Designing an antibody against a bacterial DUF4129 protein

The target is a bacterial protein containing a DUF4129 domain, a domain of unknown function. Its site combines helical surface with two loops, mixing hydrophobic and charged side chains.

Target sequence: MIRRYRRWRWWQAVGLAQLRIMAIEHWDPLNVYDSPKDAAVYDPYLERAGRMLRRGKGSDSLARYLGNVRTKAMHLDESETTDELFADRVVAWYSLEAPG

Starting antibody Fv: VH: EVQLVESGGGLVQPGGSLRLSCAASGFTSRYYGMHWVRQAPGKGLEWVGWIDDSSGRTDYADSVKGRFTISADTSKNTAYLQMNSLRAEDTAVYYCARALLALEYWGQGTLVTVSS VL: DIQMTQSPSSLSASVGDRVTITCRASQDVDLGLAWYQQKPGKAPKLLIYSAYRLQSGVPSRFSGSGSGTDFTLTISSLQPEDFATYYCQQFWDSRPTFGQGTKVEIK

This is the structural model for those sequences.
Amino acid sequence: MIRRYRRWRWWQAVGLAQLRIMAIEHWDPLNVYDSPKDAAVYDPYLERAGRMLRRGKGSDSLARYLGNVRTKAMHLDESETTDELFADRVVAWYSLEAPG
Amino acid sequence: EVQLVESGGGLVQPGGSLRLSCAASGFTSRYYGMHWVRQAPGKGLEWVGWIDDSSGRTDYADSVKGRFTISADTSKNTAYLQMNSLRAEDTAVYYCARALLALEYWGQGTLVTVSS
Amino acid sequence: DIQMTQSPSSLSASVGDRVTITCRASQDVDLGLAWYQQKPGKAPKLLIYSAYRLQSGVPSRFSGSGSGTDFTLTISSLQPEDFATYYCQQFWDSRPTFGQGTKVEIK
Repeated sequence: MIRRYRRWRWWQAVGLAQLRIMAIEHWDPLNVYDSPKDAAVYDPYLERAGRMLRRGKGSDSLARYLGNVRTKAMHLDESETTDELFADRVVAWYSLEAPG
Repeated sequence: EVQLVESGGGLVQPGGSLRLSCAASGFTSRYYGMHWVRQAPGKGLEWVGWIDDSSGRTDYADSVKGRFTISADTSKNTAYLQMNSLRAEDTAVYYCARALLALEYWGQGTLVTVSS
Repeated sequence: DIQMTQSPSSLSASVGDRVTITCRASQDVDLGLAWYQQKPGKAPKLLIYSAYRLQSGVPSRFSGSGSGTDFTLTISSLQPEDFATYYCQQFWDSRPTFGQGTKVEIK
């Protein structure tokens, strides 16, 4: 099975759900952690992050994208440190958990 | 759950001023933007301006910039639209709305009529 | 400002028809696009956020697609309660502008 296809199948089955939990626990710019109905609110942007990860993008690229989502789609002030730390966590998680 | 109630609409002469209020309930730890949107009779929706409930940062449509000011009193869960130098083209139903990634919650609207 | 252009301005359709409304942004708005329904005398109601995400409580016959500059709202089988005016709004920059609206009428 081609590595990218195996990673895409893993993403659909478990990867997005794990990243969604990580986003709520460690990122959560909208502070939706106490609202079960909003648990998947970030999914459109997490799917984009998944595509970046499958294409081999690093944490700098991901942090810039997350910062853009924060300031554009969410209309919040910049939080470079938060977005950088989360991007680092996401890249590390992906390198450890995505199929080889 | 978030509930929004606008008040303060009415009849005012050109050049006059009016302050609208938007009383919100159901605030949580979630961050919401508060927006004002207006609709002239028989016309479409026009975005007016917004305030970020966390930073107090605002922005406005060019059509109202310099004449309208949005503010908030977090102790009362209330946002305000101060409208100065009113013109006939400001006649509209004014809605307040709360946003996560779109205008998710809307008030019922309050009518502002600017007429001699 | 980002200009939002809807097409068509109005349309007539019958119950059961598939209805498609388009929205074009003058600049790339990524997935920051929402769709609203408004009936006479009522506040608008959010249908779709982030281009394709269905708001809670909205029937599954509504769907959204697109990214960047070209977006589509589809009603797969029009119901009597769907006769209304529909608006797109970009929700990407700090001045979230609306399209001019599309009125869906009974044929």

Numbering is sequential along each chain, and residues without a heavy-chain or light-chain label belong to the target. All structures and binding effects here come from computation, not measurement. Each step is compared with the parent sequence, the best design up to that point.

We begin with light-chain Arg53→Met in CDR-L2, where the arginine forms a salt bridge with target Asp43 and rests on Pro44. The mutation is predicted to be advantageous and enters the parent sequence. Methionine packs against both residues, although heavy-chain Ser29 and Arg30 lose contacts with Asp34 and Ser35. Nonpolar packing probably suits this helix face better than a salt bridge competing with water.

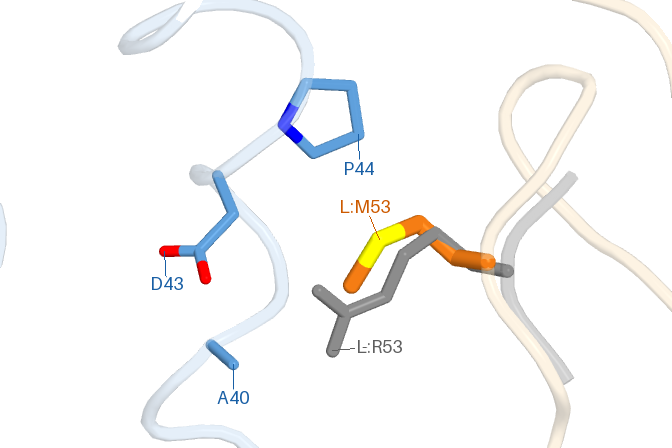
Light-chain Arg53→Met beside Ala40, Asp43 and Pro44, with the old side chain gray, the new one orange and target residues blue. Throughout, dashed lines are the polar contacts of just the one model drawn; the text goes by what most predictions agree on, which may be fewer bonds.

Next comes light-chain Gly32→Ser/Tyr52→Asp. The glycine grazes target Tyr45, and the tyrosine lies against Pro44. The pair is predicted to be severely damaging and is dropped. Serine adds little, aspartate finds no stable partner, and heavy-chain Leu101 loses Ala73 and Met74. Replacing a ring with a carboxylate near target Asp43 and Glu47 is a plausible cause, though the serine may contribute.

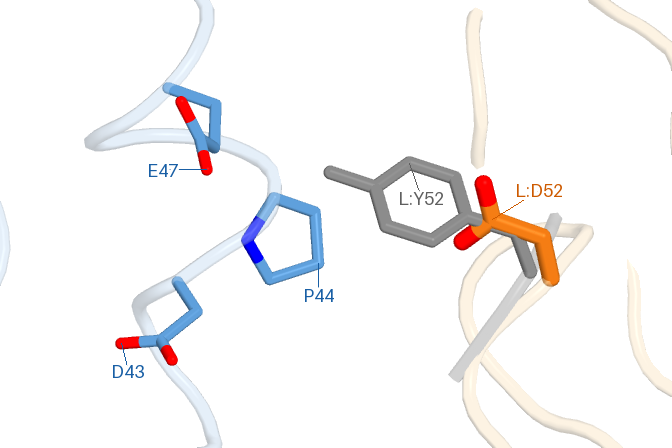
Light-chain Tyr52→Asp near target Asp43, Pro44 and Glu47.

Heavy-chain Tyr32→Arg/light-chain Leu31→Tyr alters both CDR1 loops. The old tyrosine hydrogen-bonds to target Asp38, while the leucine covers Pro44 and Tyr45. This step is predicted to be advantageous, and both mutations are carried forward. The arginine packs on Leu76, and the new tyrosine keeps the leucine's partners while hydrogen-bonding to Arg51. A broad ring may cover this patch better, but either mutation could account for the gain.

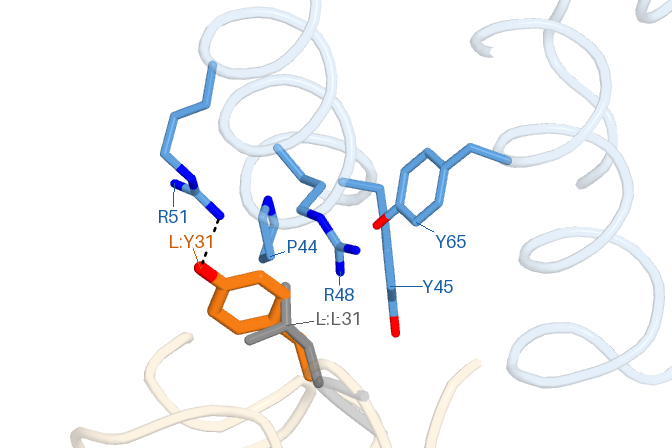
Light-chain Leu31→Tyr among target Pro44, Tyr45, Arg48, Arg51 and Tyr65.

In CDR-H2, heavy-chain Trp50→Glu replaces an indole that leans on target His75. The change is predicted to be damaging, so tryptophan stays. Glutamate does hydrogen-bond to the histidine, but heavy-chain Leu101 comes away from Ala73 and Met74. The polar contact apparently cannot repay the lost packing.

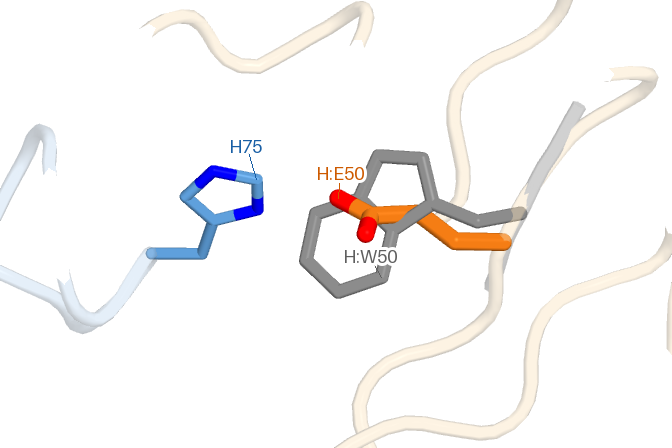
Heavy-chain Trp50→Glu beside target His75.

Light-chain Tyr31→Asp returns to the ring that covers target Pro44 and Tyr45 and bonds to Arg51. It is predicted to be severely damaging and is discarded. The antibody has no reliable modelled pose, so new contacts cannot be read. Nearby arginines might seem to invite an acid, but the position probably needs nonpolar bulk, which both leucine and tyrosine supply.

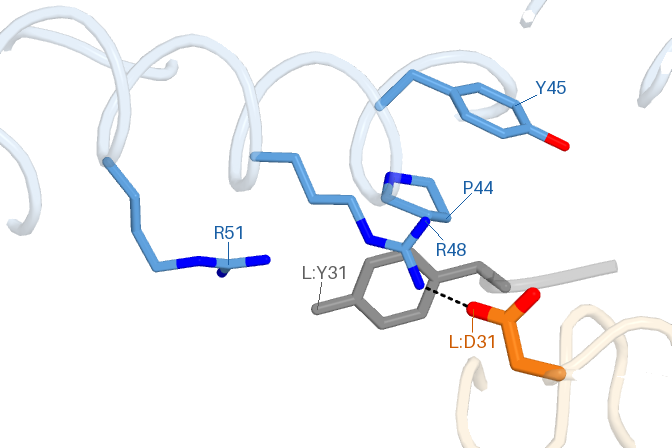
Light-chain Tyr31→Asp with target Pro44, Tyr45, Arg48 and Arg51.

With light-chain Tyr52→Glu/Phe91→Ser, the residues replaced pack on target Pro44 and His75, respectively. Together the mutations are predicted to be highly damaging, and neither is kept. Glutamate only brushes Pro44, serine makes a backbone hydrogen bond to His75, and light-chain Ser50 and Asp93 lose their contacts. Lost aromatic packing is a likely explanation, though the blame cannot be divided.

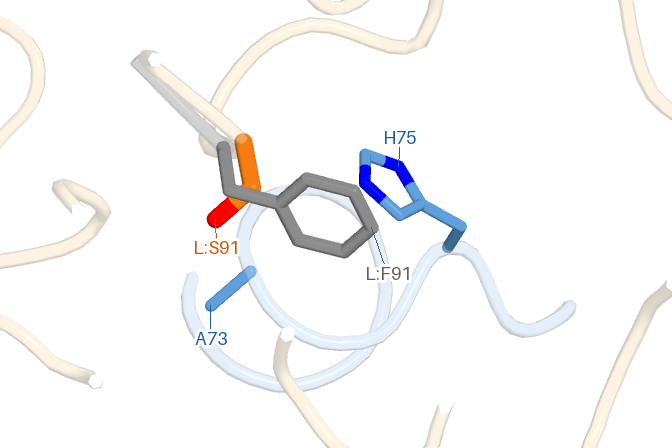
Light-chain Phe91→Ser near target Ala73 and His75.

The following step is heavy-chain Arg30→Gln/Leu101→Ile. The arginine pairs with target Asp34 and Asp38 and contacts Val32 and Ser35; the leucine, in CDR-H3, sits among Leu30, Val41, Ala73 and Met74. The combination is predicted to be tolerated, without gain, leaving the parent sequence unchanged. Isoleucine keeps the same hydrophobic partners, while glutamine simply rests on Asn31. Heavy-chain Glu104 also loses its salt bridge to Lys37, suggesting that these ion pairs contribute little overall.

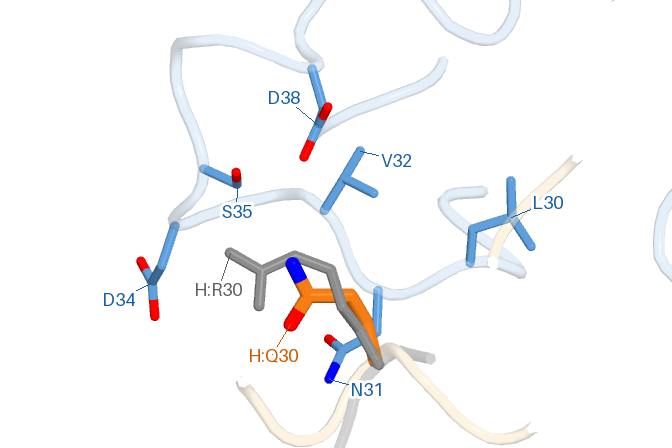
Heavy-chain Arg30→Gln along the target loop from Leu30 to Asp38.

Heavy-chain Arg30→Lys/light-chain Ser94→Glu revisits the arginine on that acidic loop, along with a CDR-L3 serine that skims target His75. The effect is predicted to be neutral, and the pair is not adopted. Lysine retains Val32, Ser35 and Asp38 but lies near the like-charged Lys37, and glutamate hardly reaches His75. Both positions seem to allow some variety.

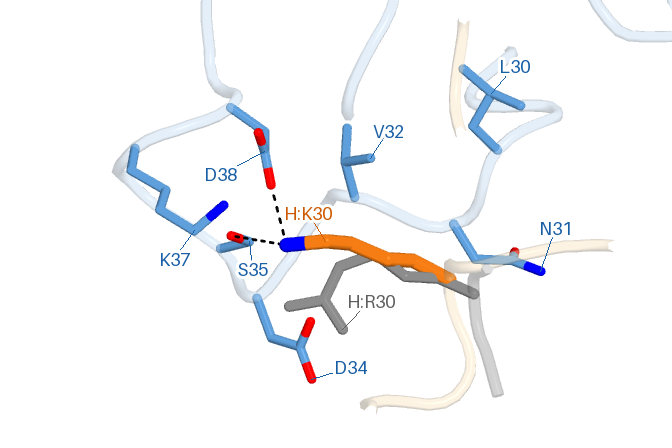
Heavy-chain Arg30→Lys near target Val32, Asp34, Ser35, Lys37 and Asp38.

In heavy-chain Leu100→Pro/light-chain Met53→Leu, the original leucine touches target Leu30, and the methionine now lies on Ala40 and Pro44. These mutations are predicted to be tolerated but offer no improvement, so the parent sequence stands. Proline still meets Leu30, and the new leucine packs on Val41 and Pro44. Each probably preserves enough nonpolar contact.

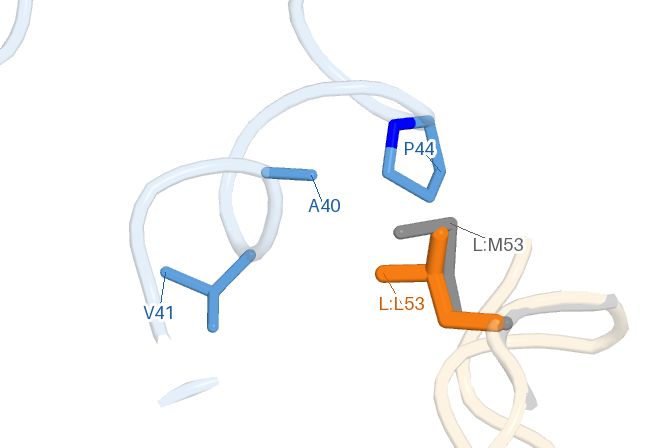
Light-chain Met53→Leu beside target Ala40, Val41 and Pro44.

Light-chain Tyr31→Phe removes the hydroxyl from the ring that packs on target Pro44 and Tyr45 and bonds to Arg51. The change is predicted to be neutral, and tyrosine is retained. Phenylalanine loses the hydrogen bond but keeps the packing and adds Arg48. Set beside the aspartate result, this suggests that the ring matters more than its hydroxyl.

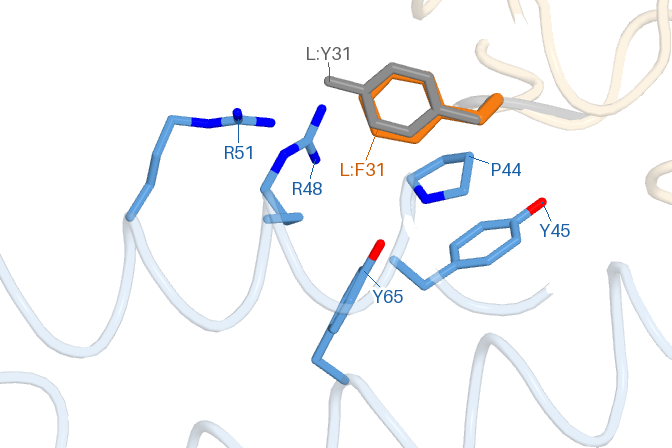
Light-chain Tyr31→Phe among target Pro44, Tyr45, Arg48, Arg51 and Tyr65.

Heavy-chain Asp52→Ala/light-chain Ser50→Ile changes an aspartate at the fringe of target His75 and a serine lying against Pro44. The step is predicted to be severely damaging and is set aside. No dependable pose emerges. A branched isoleucine may crowd the helix, or the aspartate may support its own loop, but the contacts do not settle the cause.

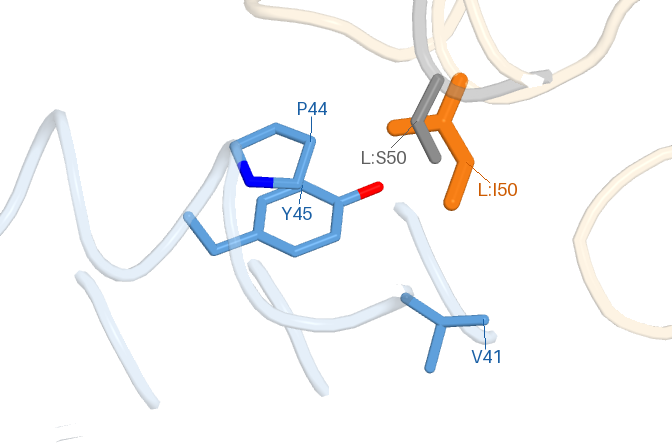
Light-chain Ser50→Ile near target Val41, Pro44 and Tyr45.

Within CDR-L3 we then try light-chain Asp93→Leu/Pro96→Trp. The aspartate makes a backbone hydrogen bond to target His75, and the proline has no consistent contact. This pair is predicted to be advantageous and joins the parent sequence. Tryptophan packs on His75, while leucine only grazes Lys72 and His75. Light-chain Phe91 shifts its packing from His75 to Ala73, and light-chain Ser50 gains Tyr45. The indole plausibly fills space beside the histidine, though it is never tested alone.

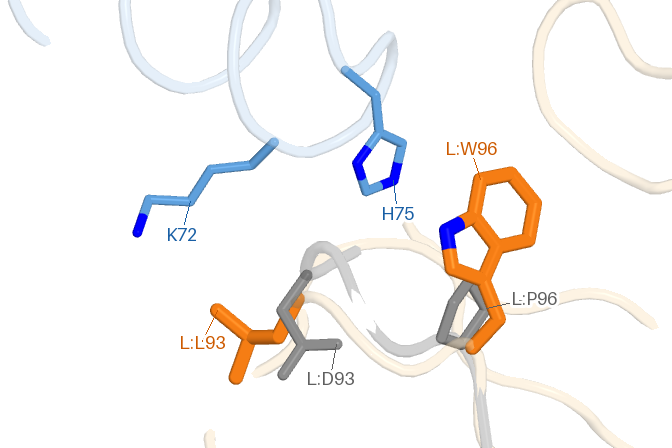
Light-chain Asp93→Leu/Pro96→Trp beside target Lys72 and His75.

Light-chain Tyr49→Trp enlarges a framework residue that rests on target Val41. The substitution is predicted to be damaging, and tyrosine remains. Tryptophan still touches Val41, but light-chain Met53 loses Ala40, and heavy-chain Arg30 and Arg32 lose packing on Asn31 and Leu76. The larger ring may disturb how the whole antibody sits.

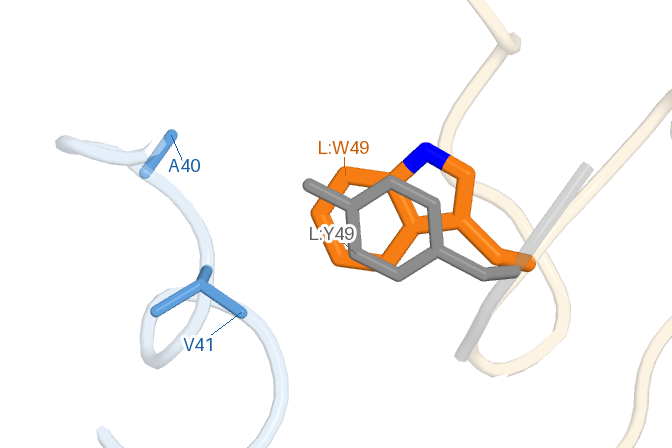
Light-chain Tyr49→Trp near target Ala40 and Val41.

Now consider heavy-chain Tyr105→Gln/light-chain Asp30→Gln. The tyrosine scarcely meets target Lys37, whereas the aspartate forms a salt bridge with Arg48 and both packs against and hydrogen-bonds to Tyr65. The result is predicted to be highly damaging, so both mutations are rejected. The complex has no trustworthy pose. Losing the aspartate's interactions is the likelier cause, although the tyrosine could have a structural role.

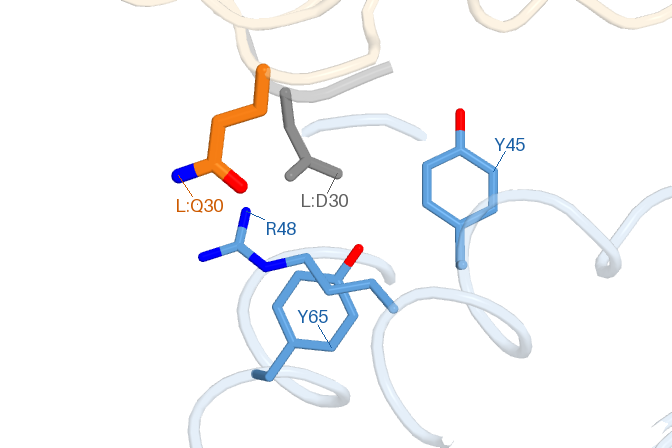
Light-chain Asp30→Gln laid onto the parent's pose, with target Tyr45, Arg48 and Tyr65.

Light-chain Tyr52→Ile again replaces the ring lying on target Pro44. It is predicted to be tolerated, with no advantage, and is not carried forward. Isoleucine maintains the packing, although heavy-chain Leu101 loses Val41. Since both steps placing an acid here fared badly, hydrophobic contact seems more relevant than aromaticity.

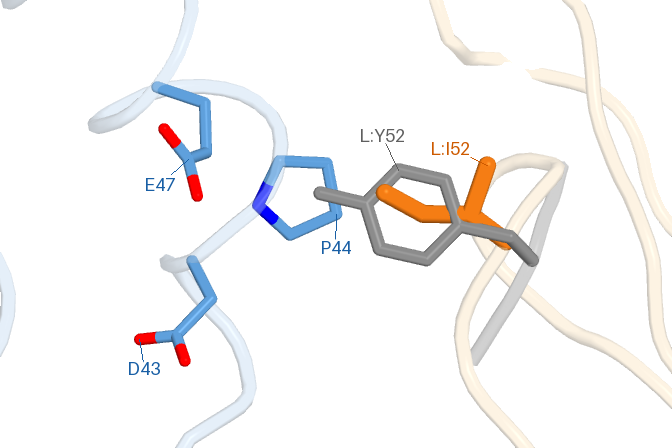
Light-chain Tyr52→Ile beside target Asp43, Pro44 and Glu47.

The best design overall carries heavy-chain Tyr32→Arg and light-chain Leu31→Tyr/Arg53→Met/Asp93→Leu/Pro96→Trp. It is predicted to bind far better than the starting antibody, and its interface is modelled with confidence.

Final sequence: VH: EVQLVESGGGLVQPGGSLRLSCAASGFTSRYRGMHWVRQAPGKGLEWVGWIDDSSGRTDYADSVKGRFTISADTSKNTAYLQMNSLRAEDTAVYYCARALLALEYWGQGTLVTVSS VL: DIQMTQSPSSLSASVGDRVTITCRASQDVDYGLAWYQQKPGKAPKLLIYSAYMLQSGVPSRFSGSGSGTDFTLTISSLQPEDFATYYCQQFWLSRWTFGQGTKVEIK

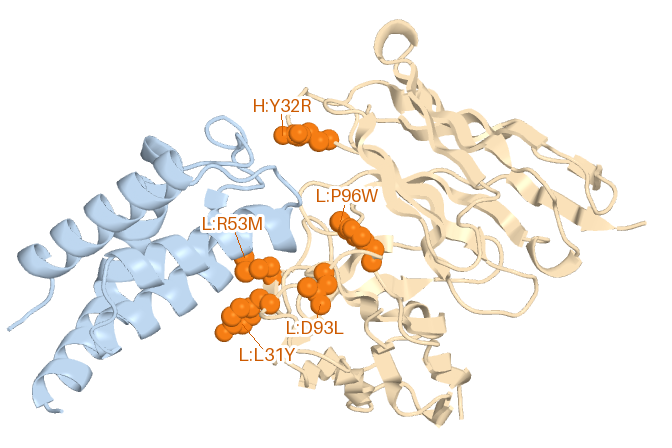
The final complex, with the target pale blue, the antibody pale orange and side chains that differ from the start as orange spheres.

The predictions favor nonpolar cover for the target helix around Pro44 and Tyr45: an aromatic ring at light-chain 31, tyrosine or isoleucine at light-chain 52, and methionine or leucine at light-chain 53. Around target His75 they favor tryptophan at heavy-chain 50 and, as part of a paired change, at light-chain 96, with light-chain Phe91 and Trp92 packing near Ala73. Between these patches, heavy-chain 101 suits leucine or isoleucine against Leu30, Val41, Ala73 and Met74.

Among the charges, light-chain Asp30 facing target Arg48 and Tyr65 looks worth preserving, while heavy-chain 30 appears permissive. The predictions argue against acids at light-chain 31 or heavy-chain 50, and against tryptophan at light-chain 49. Less certainly, because the evidence comes from paired mutations, they also disfavor acids at light-chain 52 and added bulk at light-chain 50.